# Interface edits in an antibody Fv modelled against a DUF2007 domain-containing protein

## Starting design

The starting design is an antibody Fv placed against a DUF2007 domain-containing protein from Parachlamydia acanthamoebae, with its heavy chain over an acidic patch and its light chain near the target's N-terminus. All structures are model-generated, and every effect on binding is predicted from them rather than measured.

Target sequence: MNNFVCIYRTFDIVQANLIKSHFENEDILCVLKSNDASGILPHLGFSQGGIEILIHEQHLEDGLKILQEITIKL

Starting Fv: VH: EVQLQQSGAELVKPGASVKLSCTASGFSVADITIHWVKQRPEQGLEWIGRISPRFDITRYDPKFQGKATITADTSSNSAYLQVSSLTSEDTAVYYCARRGDGTPIIAYWGQGTSVTVSS VL: DIQMTQTTSSLSASLGDRVTISCRASQDISYNLNWYQQKPDGTVKLLIYYTSNLQSGVPSRFSGSGSGTDYSLTISNLEQEDVATYFCQQQYSPIRTFGGGTKLEIK

Structure prediction before any mutation:
């Protein structure tokens, strides 16, 4: 997906879906990208693991505002 | 039961400004982004911008920057569009809209407000 | 700015026909394409979102397809109430843009 950037990464699918819901309530298209199968190479799967939350780079400023507000409450 | 009720038609002179209202029922504008869309006579739809009072976010299409101002008043549950320095190109129907339930997609539309700029 | 093009501005068809309305984006929009119907009285309604998802309350004779830069709306078994202008709209970019519209008439 061109022009999409990772704004947040987590191993917690519940948290990932909560963040996605908040972005979508603000009309920000949000994509979740799962990387490795967890548990296959936990000791070797450095920055590769988890769920990436992707938004369009032009939404980045607004996305960071939203994250700041919701992560304070998380 | 979601509704967006827009203010009545406007006849205005070139060079003036106009402020259009969009009053929500069935939801709070404090919690939902409101969009504004322009349609000139016999023309297509143009997205003007959006406002989210919850996060203090207001965004515009660059071609409306400085021409349009979007505000909201949570106490009256309303959003507003001000169009300044009116010309004949501002003669249009203006819609407010919001997203559908469970989607980030514009789905609920007001009835539109006709603005006619006449010299 | 992503330009959306509907090359057919007007289309005339008969009741019961199957019609297809095309929409082209100036770049890959990765399925982030919606379809709207505007009735002659000005009422605007969402039909299809994310290329092929039917909005609640929209008849199943409407369908959408496409990928990349090329998208289409298909109306099967055309009815009198389908007289309207149809707009595509991309939501890949934060600045939403609409196609110029395709006016559908029944002859």
């Amino acid at each position: 997906m061109n022009n999409f950037v990772c704004i947040y990464r987590t191993f917690d699918i519940v948290q990932a879906n909560l963040i996605k819901s908040h972005f979508e309530n603000e009309d920000i298209l949000c994509v979740l990208k799962s990387n490795d199968a967890s548990g296959i190479l936990p000791h070797l799967g450095f920055s590769q693991g988890g769920i990436e939350i992707l938004i369009h780079e032009q939404h980045l400023e607004d996305g960071l505002k939203i994250l700041q507000e919701i992560t304070i409450k998380l | 039961e979601v509704q967006l009720q827009q203010s009545g038609a406007e006849l205005v002179k070139p060079g003036a400004s106009v402020k259009l209202s969009c009053t929500a029922s069935g939801f709070s504008v404090a919690d939902i982004t409101i969009h504004w869309v322009k349609q000139r006579p016999e023309q297509g739809l143009e997205w003007i911008g959006r406002i989210s009072p919850r996060f203090d976010i207001t965004r515009y299409d660059p071609k409306f920057q400085g021409k349009a101002t979007i505000t909201a008043d949570t106490s009256s549950n309303s959003a507003y569009l001000q169009v300044s320095s009116l010309t004949s190109e501002d003669t249009a129907v203006y819609y407010c809209a919001r997203r559908g339930d469970g989607t980030p997609i514009i789905a609920y539309w007001g009835q539109g407000t006709s603005v006619t700029v006449s010299s | 700015d992503i330009q959306m093009t509907q090359t057919t501005s007007s289309l005339s068809a008969s009741l019961g026909d199957r019609v297809t309305i095309s929409c082209r984006a100036s770049q890959d929009i990765s399925y982030n394409l919606n379809w709207y119907q505007q009735k002659p009285d000005g009422t605007v309604k969402l039909l299809i979102y994310y290329t092929s998802n039917l909005q609640s309350g929209v008849p199943s004779r409407f369908s959408g397809s496409g990928s990349g830069t090329d998208y289409s709306l298909t109306i099967s078994n055309l009815e009198q109430e389908d007289v309207a202008t149809y707009f595509c709209q991309q939501q890949y970019s934060p600045i939403r843009t609409f196609g110029g519209g395709t006016k559908l008439e029944i002859k």

Binder residues carry the prefix H: (heavy chain) or L: (light chain), and target residues have no prefix. Numbering is sequential along each chain and follows no antibody scheme.

The interface centres on a helix ending in E24, N25 and E26, and on the loop that follows at D27. H:P104 rests on E24, H:R99 hydrogen-bonds to N25, H:T33 and H:S52 to E26, and H:H35 and L:R96 to D27. Alongside, H:F55 and H:I57 cover I66, while H:R50 and H:R59 form salt bridges with D62. L:Y92 lies against M1, F4 and H56, and L:P94 against H56, Q58 and H59.

Each variant is built on and compared with the reference, the best design so far.

## Variant 1: H:P104I and L:N53R

H:P104 in CDR-H3, which contacts E24, becomes isoleucine, and L:N53 in CDR-L2, which has no stable contact, becomes arginine. Predicted binding is greatly improved, and both edits enter the reference.

The isoleucine reaches E24, D27 and L29, whereas L:R53 finds no lasting partner. H:R50 gains packing and a salt bridge with D27, and H:T33 bonds to the N25 backbone, while H:H35 and L:R96 lose their hydrogen bonds to D27. Broader nonpolar packing at H:104 is the likelier cause, although the edits are not separated.

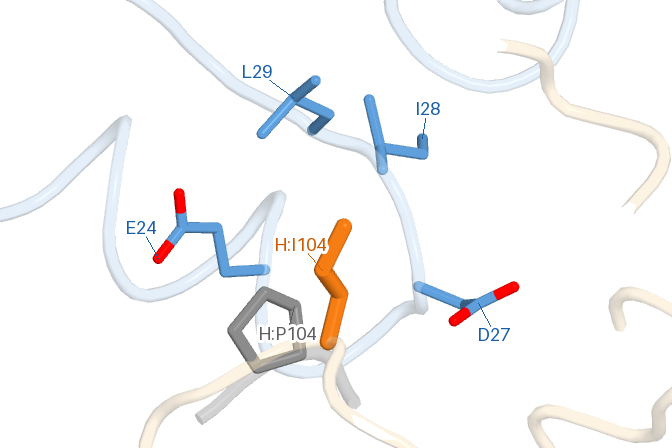
H:P104I beside target E24, D27, I28 and L29, with the old side chain gray, the new one orange and target residues blue. Here and below, any dashes link polar atoms that lie close in one sampled model; only those that persist from model to model count as bonds in the text.

## Variant 2: H:S52N

Asparagine replaces H:S52, a CDR-H2 residue that now only grazes E26. The edit is computed to be strongly unfavorable. No reliable pose emerges, so the new contacts are unknown, but the site may lack room for more than serine.

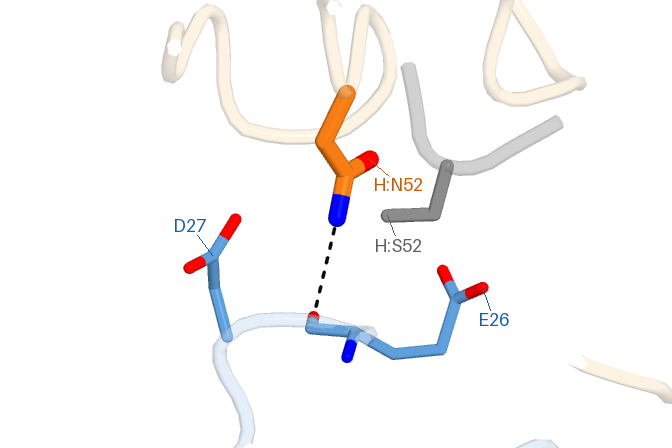
H:S52N with target E26 and D27.

## Variant 3: H:G102S

H:G102 in CDR-H3, in marginal contact with E24 and N25, becomes serine. This variant is a poorer predicted binder. The serine makes no persistent contact, and the hydrogen bonds from H:H35 and L:R96 to D27 return as the H:R50–D27 and H:T33–N25 contacts disappear. Glycine may permit a loop shape that supports the reference arrangement.

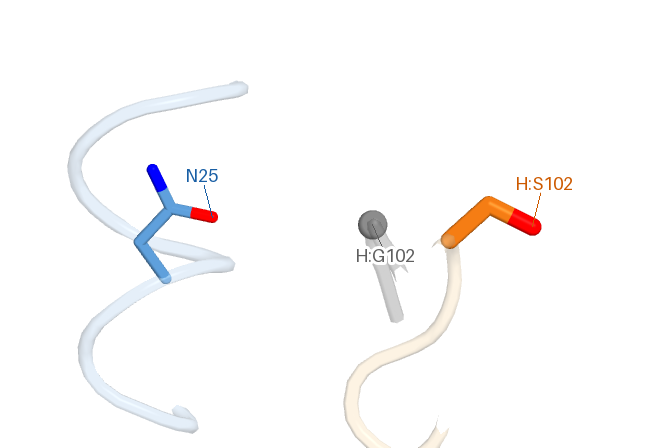
H:G102S with target N25.

## Variant 4: H:R59W and H:R99H

Tryptophan replaces H:R59 in CDR-H2, a salt-bridge partner of D62, and histidine replaces H:R99 in CDR-H3, which bonds to the side chain and backbone of N25. Predicted binding is sharply reduced.

The pose shifts, with H:W59 bonding to the E26 backbone and lying against D27 and target H59, while H:H99 scarcely reaches N25. H:R50 trades its salt bridge with D62 for one with E26. Removing two long cations from an acidic surface probably costs more than the new contacts return.

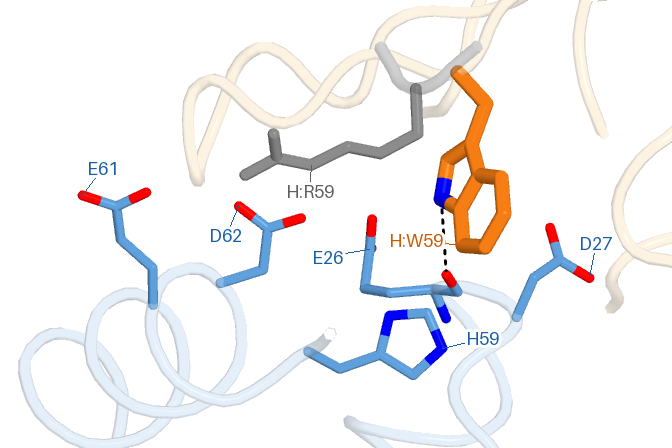
H:R59W among target E26, D27, H59, E61 and D62.

## Variant 5: H:S52N and L:R96E

H:S52, lightly touching E26, becomes asparagine, and L:R96 in CDR-L3, salt-bridged to D27, becomes glutamate. The pair is predicted to be highly deleterious. The Fv cannot be placed with confidence. Glutamate could repel D27, but H:S52N already gives a similar result alone.

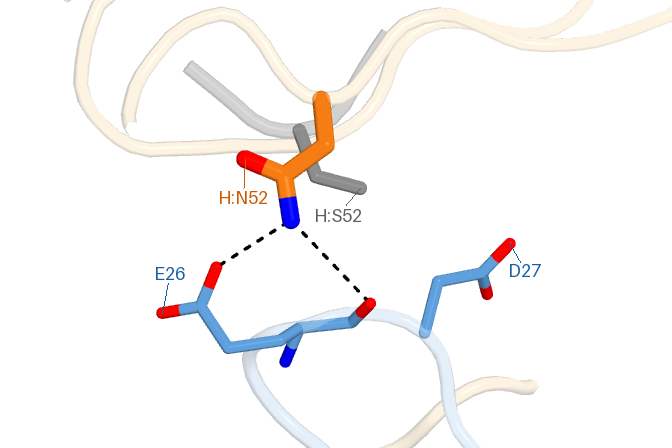
H:S52N in the double variant, near target E26 and D27.

## Variant 6: H:R99S and L:S93T

H:R99, which holds N25, is shortened to serine, and L:S93 in CDR-L3, at the fringe of H56 and Q58, becomes threonine. Together they are computed to be unfavorable.

H:S99 only brushes N25, as L:T93 does H56. H:R59 gains hydrogen bonds to the Q58 backbone and target H59, but the H:R50–D62 salt bridge and a backbone bond between H:F55 and K65 are lost. The missing bonds to N25 plausibly explain the result, though neither edit is tested alone.

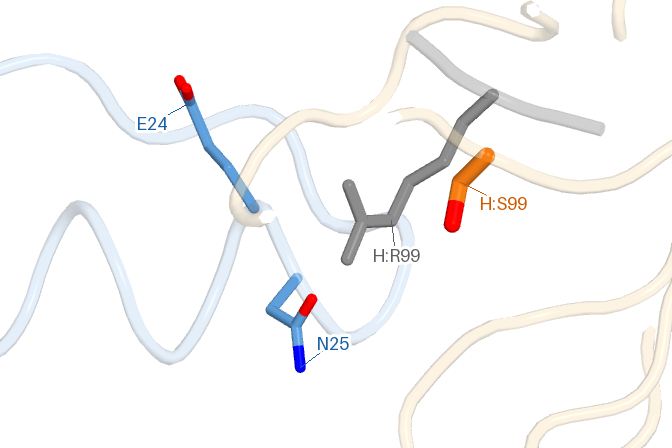
H:R99S with target E24 and N25.

## Variant 7: H:R59H and H:I104L

Histidine replaces H:R59, paired with D62, and leucine replaces H:I104, which spans E24, D27 and L29. The result is a much poorer predicted binder.

The histidine skims Q58, H59 and D62 of the target without a salt bridge. The leucine keeps E24 and L29 but loses D27, and H:R50 also releases D27. Lost charge, altered branching or both may be responsible.

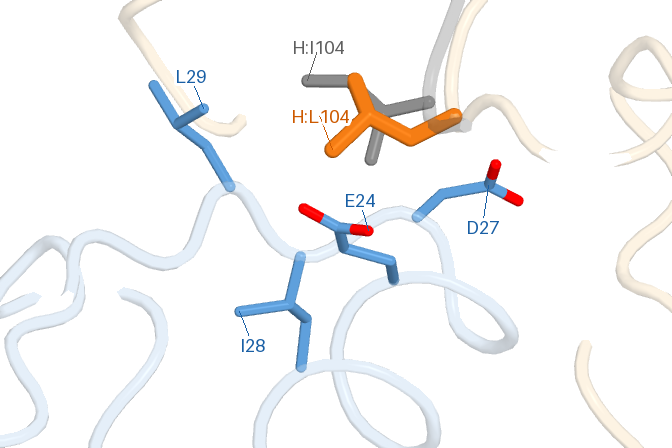
H:I104L beside target E24, D27, I28 and L29.

## Variant 8: H:H35R and H:F55I

H:H35 in CDR-H1, set against D27, becomes arginine. H:F55 in CDR-H2, which covers E26, I66 and E69 and makes a backbone bond to K65, becomes isoleucine. Predicted binding is greatly reduced. With no dependable pose, contacts cannot explain this, although arginine may be too long for the space beside D27 despite its complementary charge.

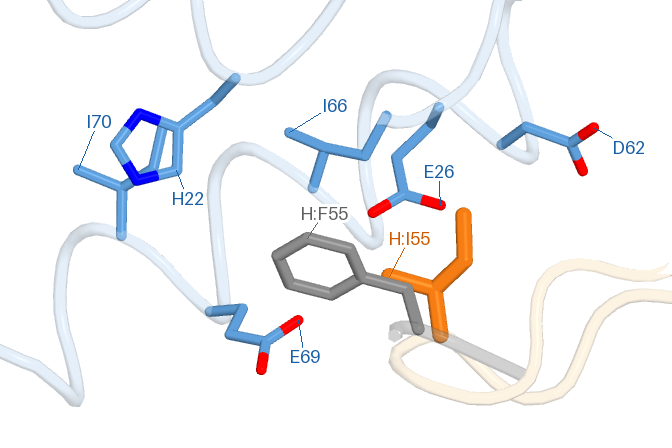
H:F55I with nearby target residues, including E26, I66 and E69.

## Variant 9: L:Y92W and L:P94N

In CDR-L3, tryptophan replaces L:Y92, which lies on M1 and F4 and bonds to the N2 backbone. Asparagine replaces L:P94, which meets H56, Q58 and H59. The combination is predicted to be strongly deleterious, and its placement is uncertain. A larger ring and the loss of proline's rigidity could each disturb the loop's fit.

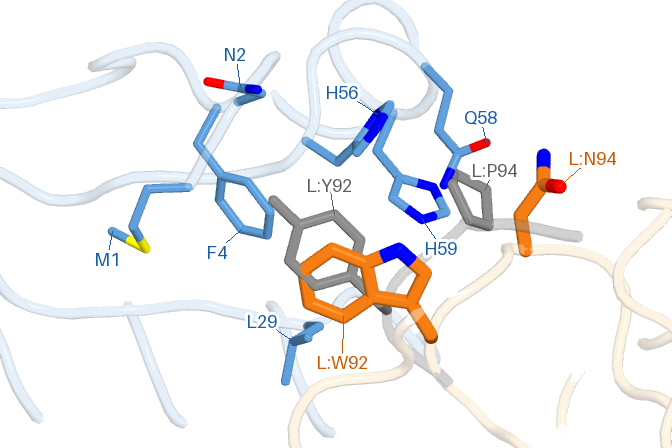
L:Y92W and L:P94N with target residues including M1, N2, F4, H56, Q58 and H59.

## Variant 10: H:F55G

Glycine removes the H:F55 ring from its place on E26, I66 and E69. Predicted binding is essentially unchanged, and the reference keeps phenylalanine.

The glycine has no stable contact, and H:R50 loses its salt bridge with D62. However, H:P53 now meets N25, and H:R54 lies against E26 and pairs with E69. These neighbours appear to compensate for the ring.

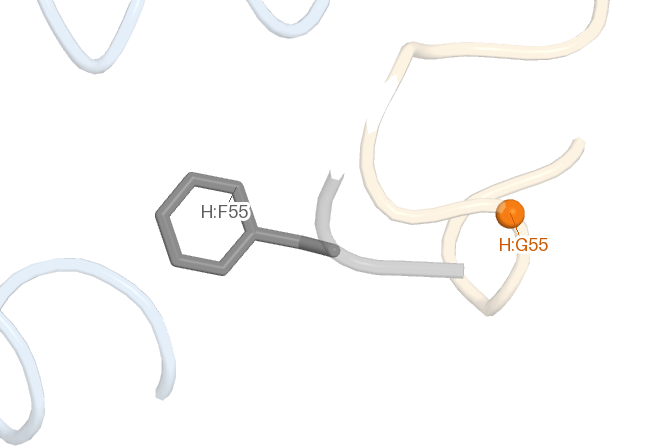
H:F55G, with the old binder laid onto the new pose and no target residue close enough to draw.

## Variant 11: H:G102W and L:R96V

H:G102, just within reach of E24 and N25, becomes tryptophan, and L:R96, paired with D27, becomes valine. These edits are computed to be highly unfavorable. No trustworthy pose is available to interpret. Crowding in CDR-H3 and loss of a positive charge near D27 are both possible causes.

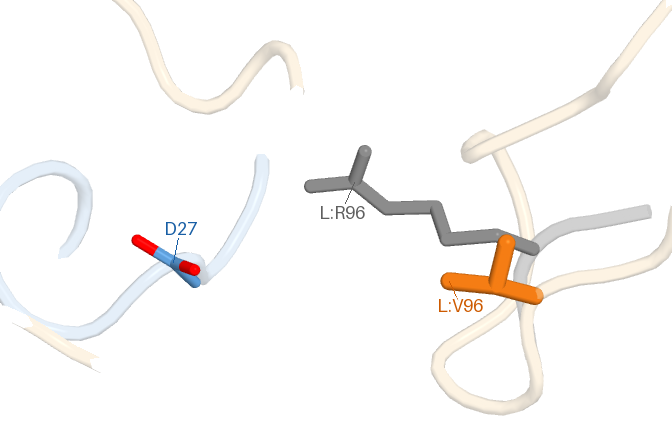
L:R96V with target D27.

## Variant 12: H:I104V

H:I104, in contact with E24, D27 and L29, is trimmed by one carbon to valine. The variant is a far poorer predicted binder.

Valine retains E24 and D27 but falls short of L29. The H:R50–D27 and H:T33–N25 contacts give way as H:H35 and L:R96 bond to D27 again. This single edit suggests that isoleucine's reach across both D27 and L29 helps set the surrounding interface.

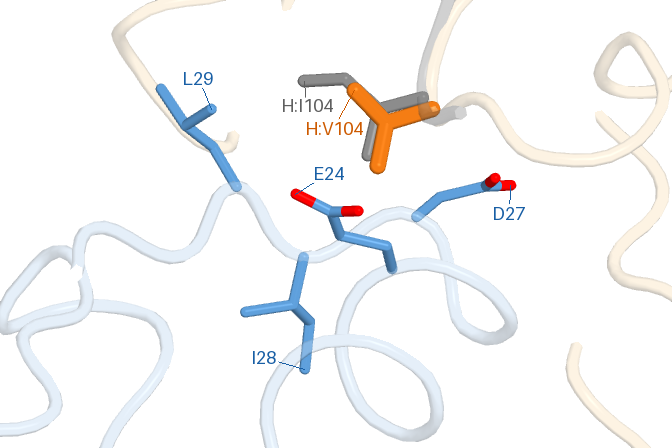
H:I104V beside target E24, D27, I28 and L29.

## Variant 13: H:S52T and H:I57P

In CDR-H2, threonine replaces H:S52 at the edge of E26, and proline replaces H:I57, which rests on D62 and I66. Predicted binding is severely reduced, and the pose is unresolved. The added methyl may crowd H:52, or proline may distort the backbone.

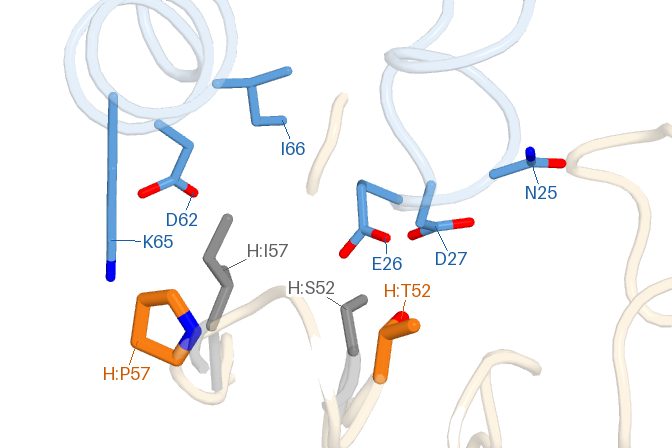
H:I57P and H:S52T laid onto the earlier design's pose, near target residues including E26, D27, D62 and I66.

## Variant 14: L:P94R

L:P94, seated against H56, Q58 and H59, becomes arginine. The edit is predicted to be very deleterious. Arginine keeps Q58 and H59 but loses H56, and the H:F55–K65 backbone bond also disappears. A compact, rigid ring probably fits this surface better than a long, flexible cation.

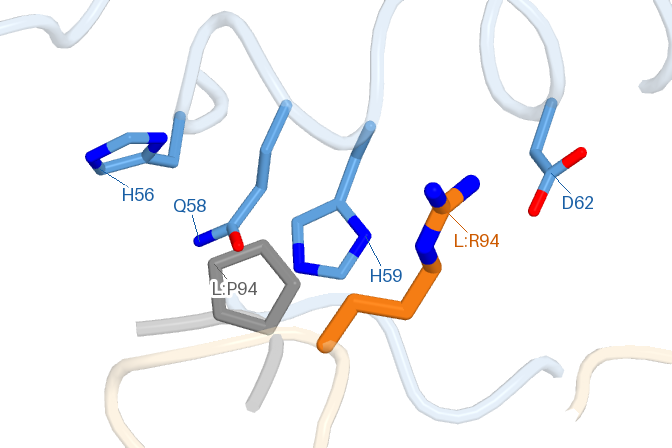
L:P94R with target H56, Q58, H59 and D62.

## Variant 15: H:S52D

Aspartate replaces H:S52, whose contact with E26 is slight. The change is computed to be strongly unfavorable and yields no credible pose. Repulsion from E26 and D27 may contribute, but neutral asparagine fares similarly, so size is the more general explanation.

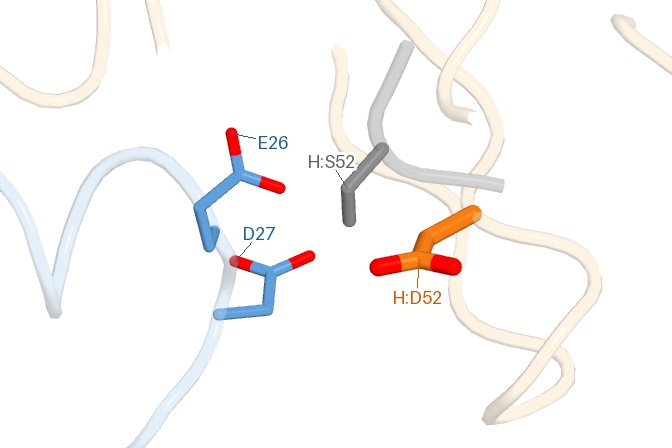
H:S52D with target E26 and D27.

## Variant 16: H:T33S

H:T33 in CDR-H1, hydrogen-bonded to the N25 backbone, becomes serine. The edit is predicted to be beneficial and is carried into the reference.

The serine bonds to D27 instead, and H:H35 regains its own bond to D27 while H:R50 stays packed there. Removing the methyl group may let the hydroxyl turn toward D27 and allow these contacts to coexist.

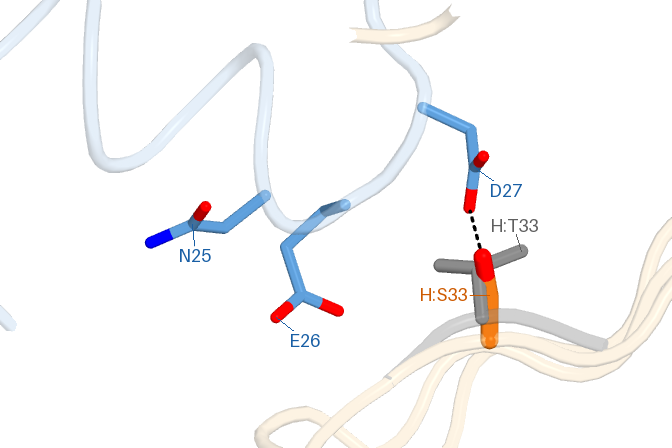
H:T33S with target N25, E26 and D27.

## Variant 17: H:T58I and L:Q91D

H:T58 in CDR-H2, with no stable contact, becomes isoleucine, and L:Q91 in CDR-L3, which grazes L29, becomes aspartate. The pair is predicted to be about neutral and is not retained. Both positions remain peripheral, which probably explains the result, although H:R50 loses a hydrogen bond to the E26 backbone.

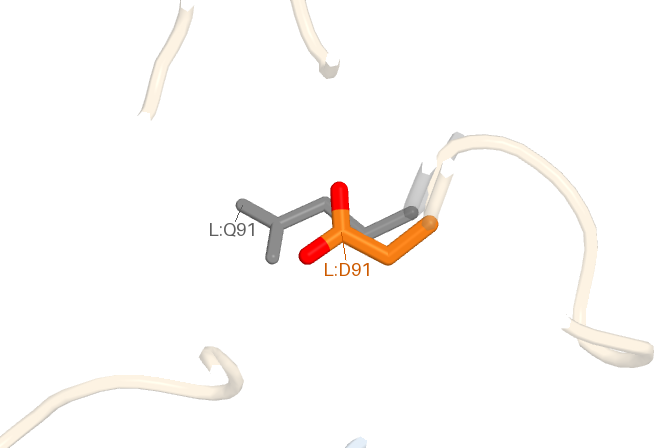
L:Q91D, with no target residue close enough to draw.

## Final design

The best design is variant 16, which carries H:T33S, H:P104I and L:N53R. It is a far better predicted binder than the starting Fv, and its interface is modelled with moderate confidence.

Final Fv: VH: EVQLQQSGAELVKPGASVKLSCTASGFSVADISIHWVKQRPEQGLEWIGRISPRFDITRYDPKFQGKATITADTSSNSAYLQVSSLTSEDTAVYYCARRGDGTIIIAYWGQGTSVTVSS VL: DIQMTQTTSSLSASLGDRVTISCRASQDISYNLNWYQQKPDGTVKLLIYYTSRLQSGVPSRFSGSGSGTDYSLTISNLEQEDVATYFCQQQYSPIRTFGGGTKLEIK

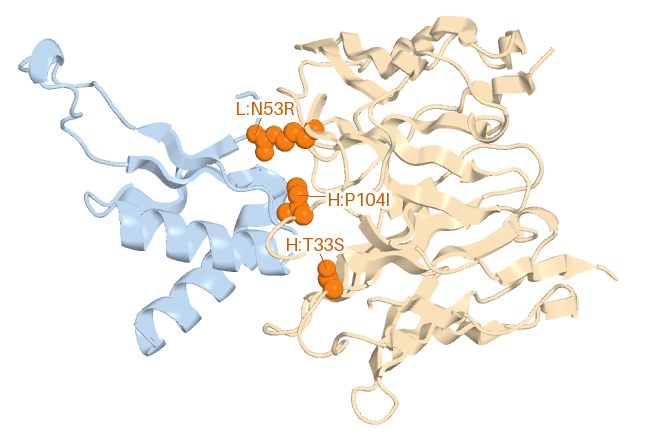
The whole final complex, with the target pale blue, the binder pale orange and side chains that differ from the start as orange spheres.

## What the target wants from a binder

The predictions favor a close fit around target residues E24 to L29. At H:104 they prefer isoleucine, which reaches both D27 and L29 where proline, valine and leucine do not. D27 is best surrounded by the small donors H:S33 and H:S52, together with H:H35 and H:R50. Contact between H:R50 and D27 accompanies the better designs, whereas the H:H35 hydrogen bond appears in better and poorer ones alike.

Around this centre, the favored designs keep arginine at H:99 for N25, at H:59 for D62 and at L:96, although the evidence for each comes from paired edits. Single edits support glycine at H:102 and proline at L:94, the latter against H56, Q58 and H59. H:I57 on I66 and L:Y92 on M1 and F4 supply nonpolar packing, but their individual worth is untested. The H:F55 ring appears dispensable when its neighbours can take over.

The predictions argue against enlarging H:52 or H:102, shortening H:104, placing arginine at L:94, and stripping positive charge from the face that meets this acidic target.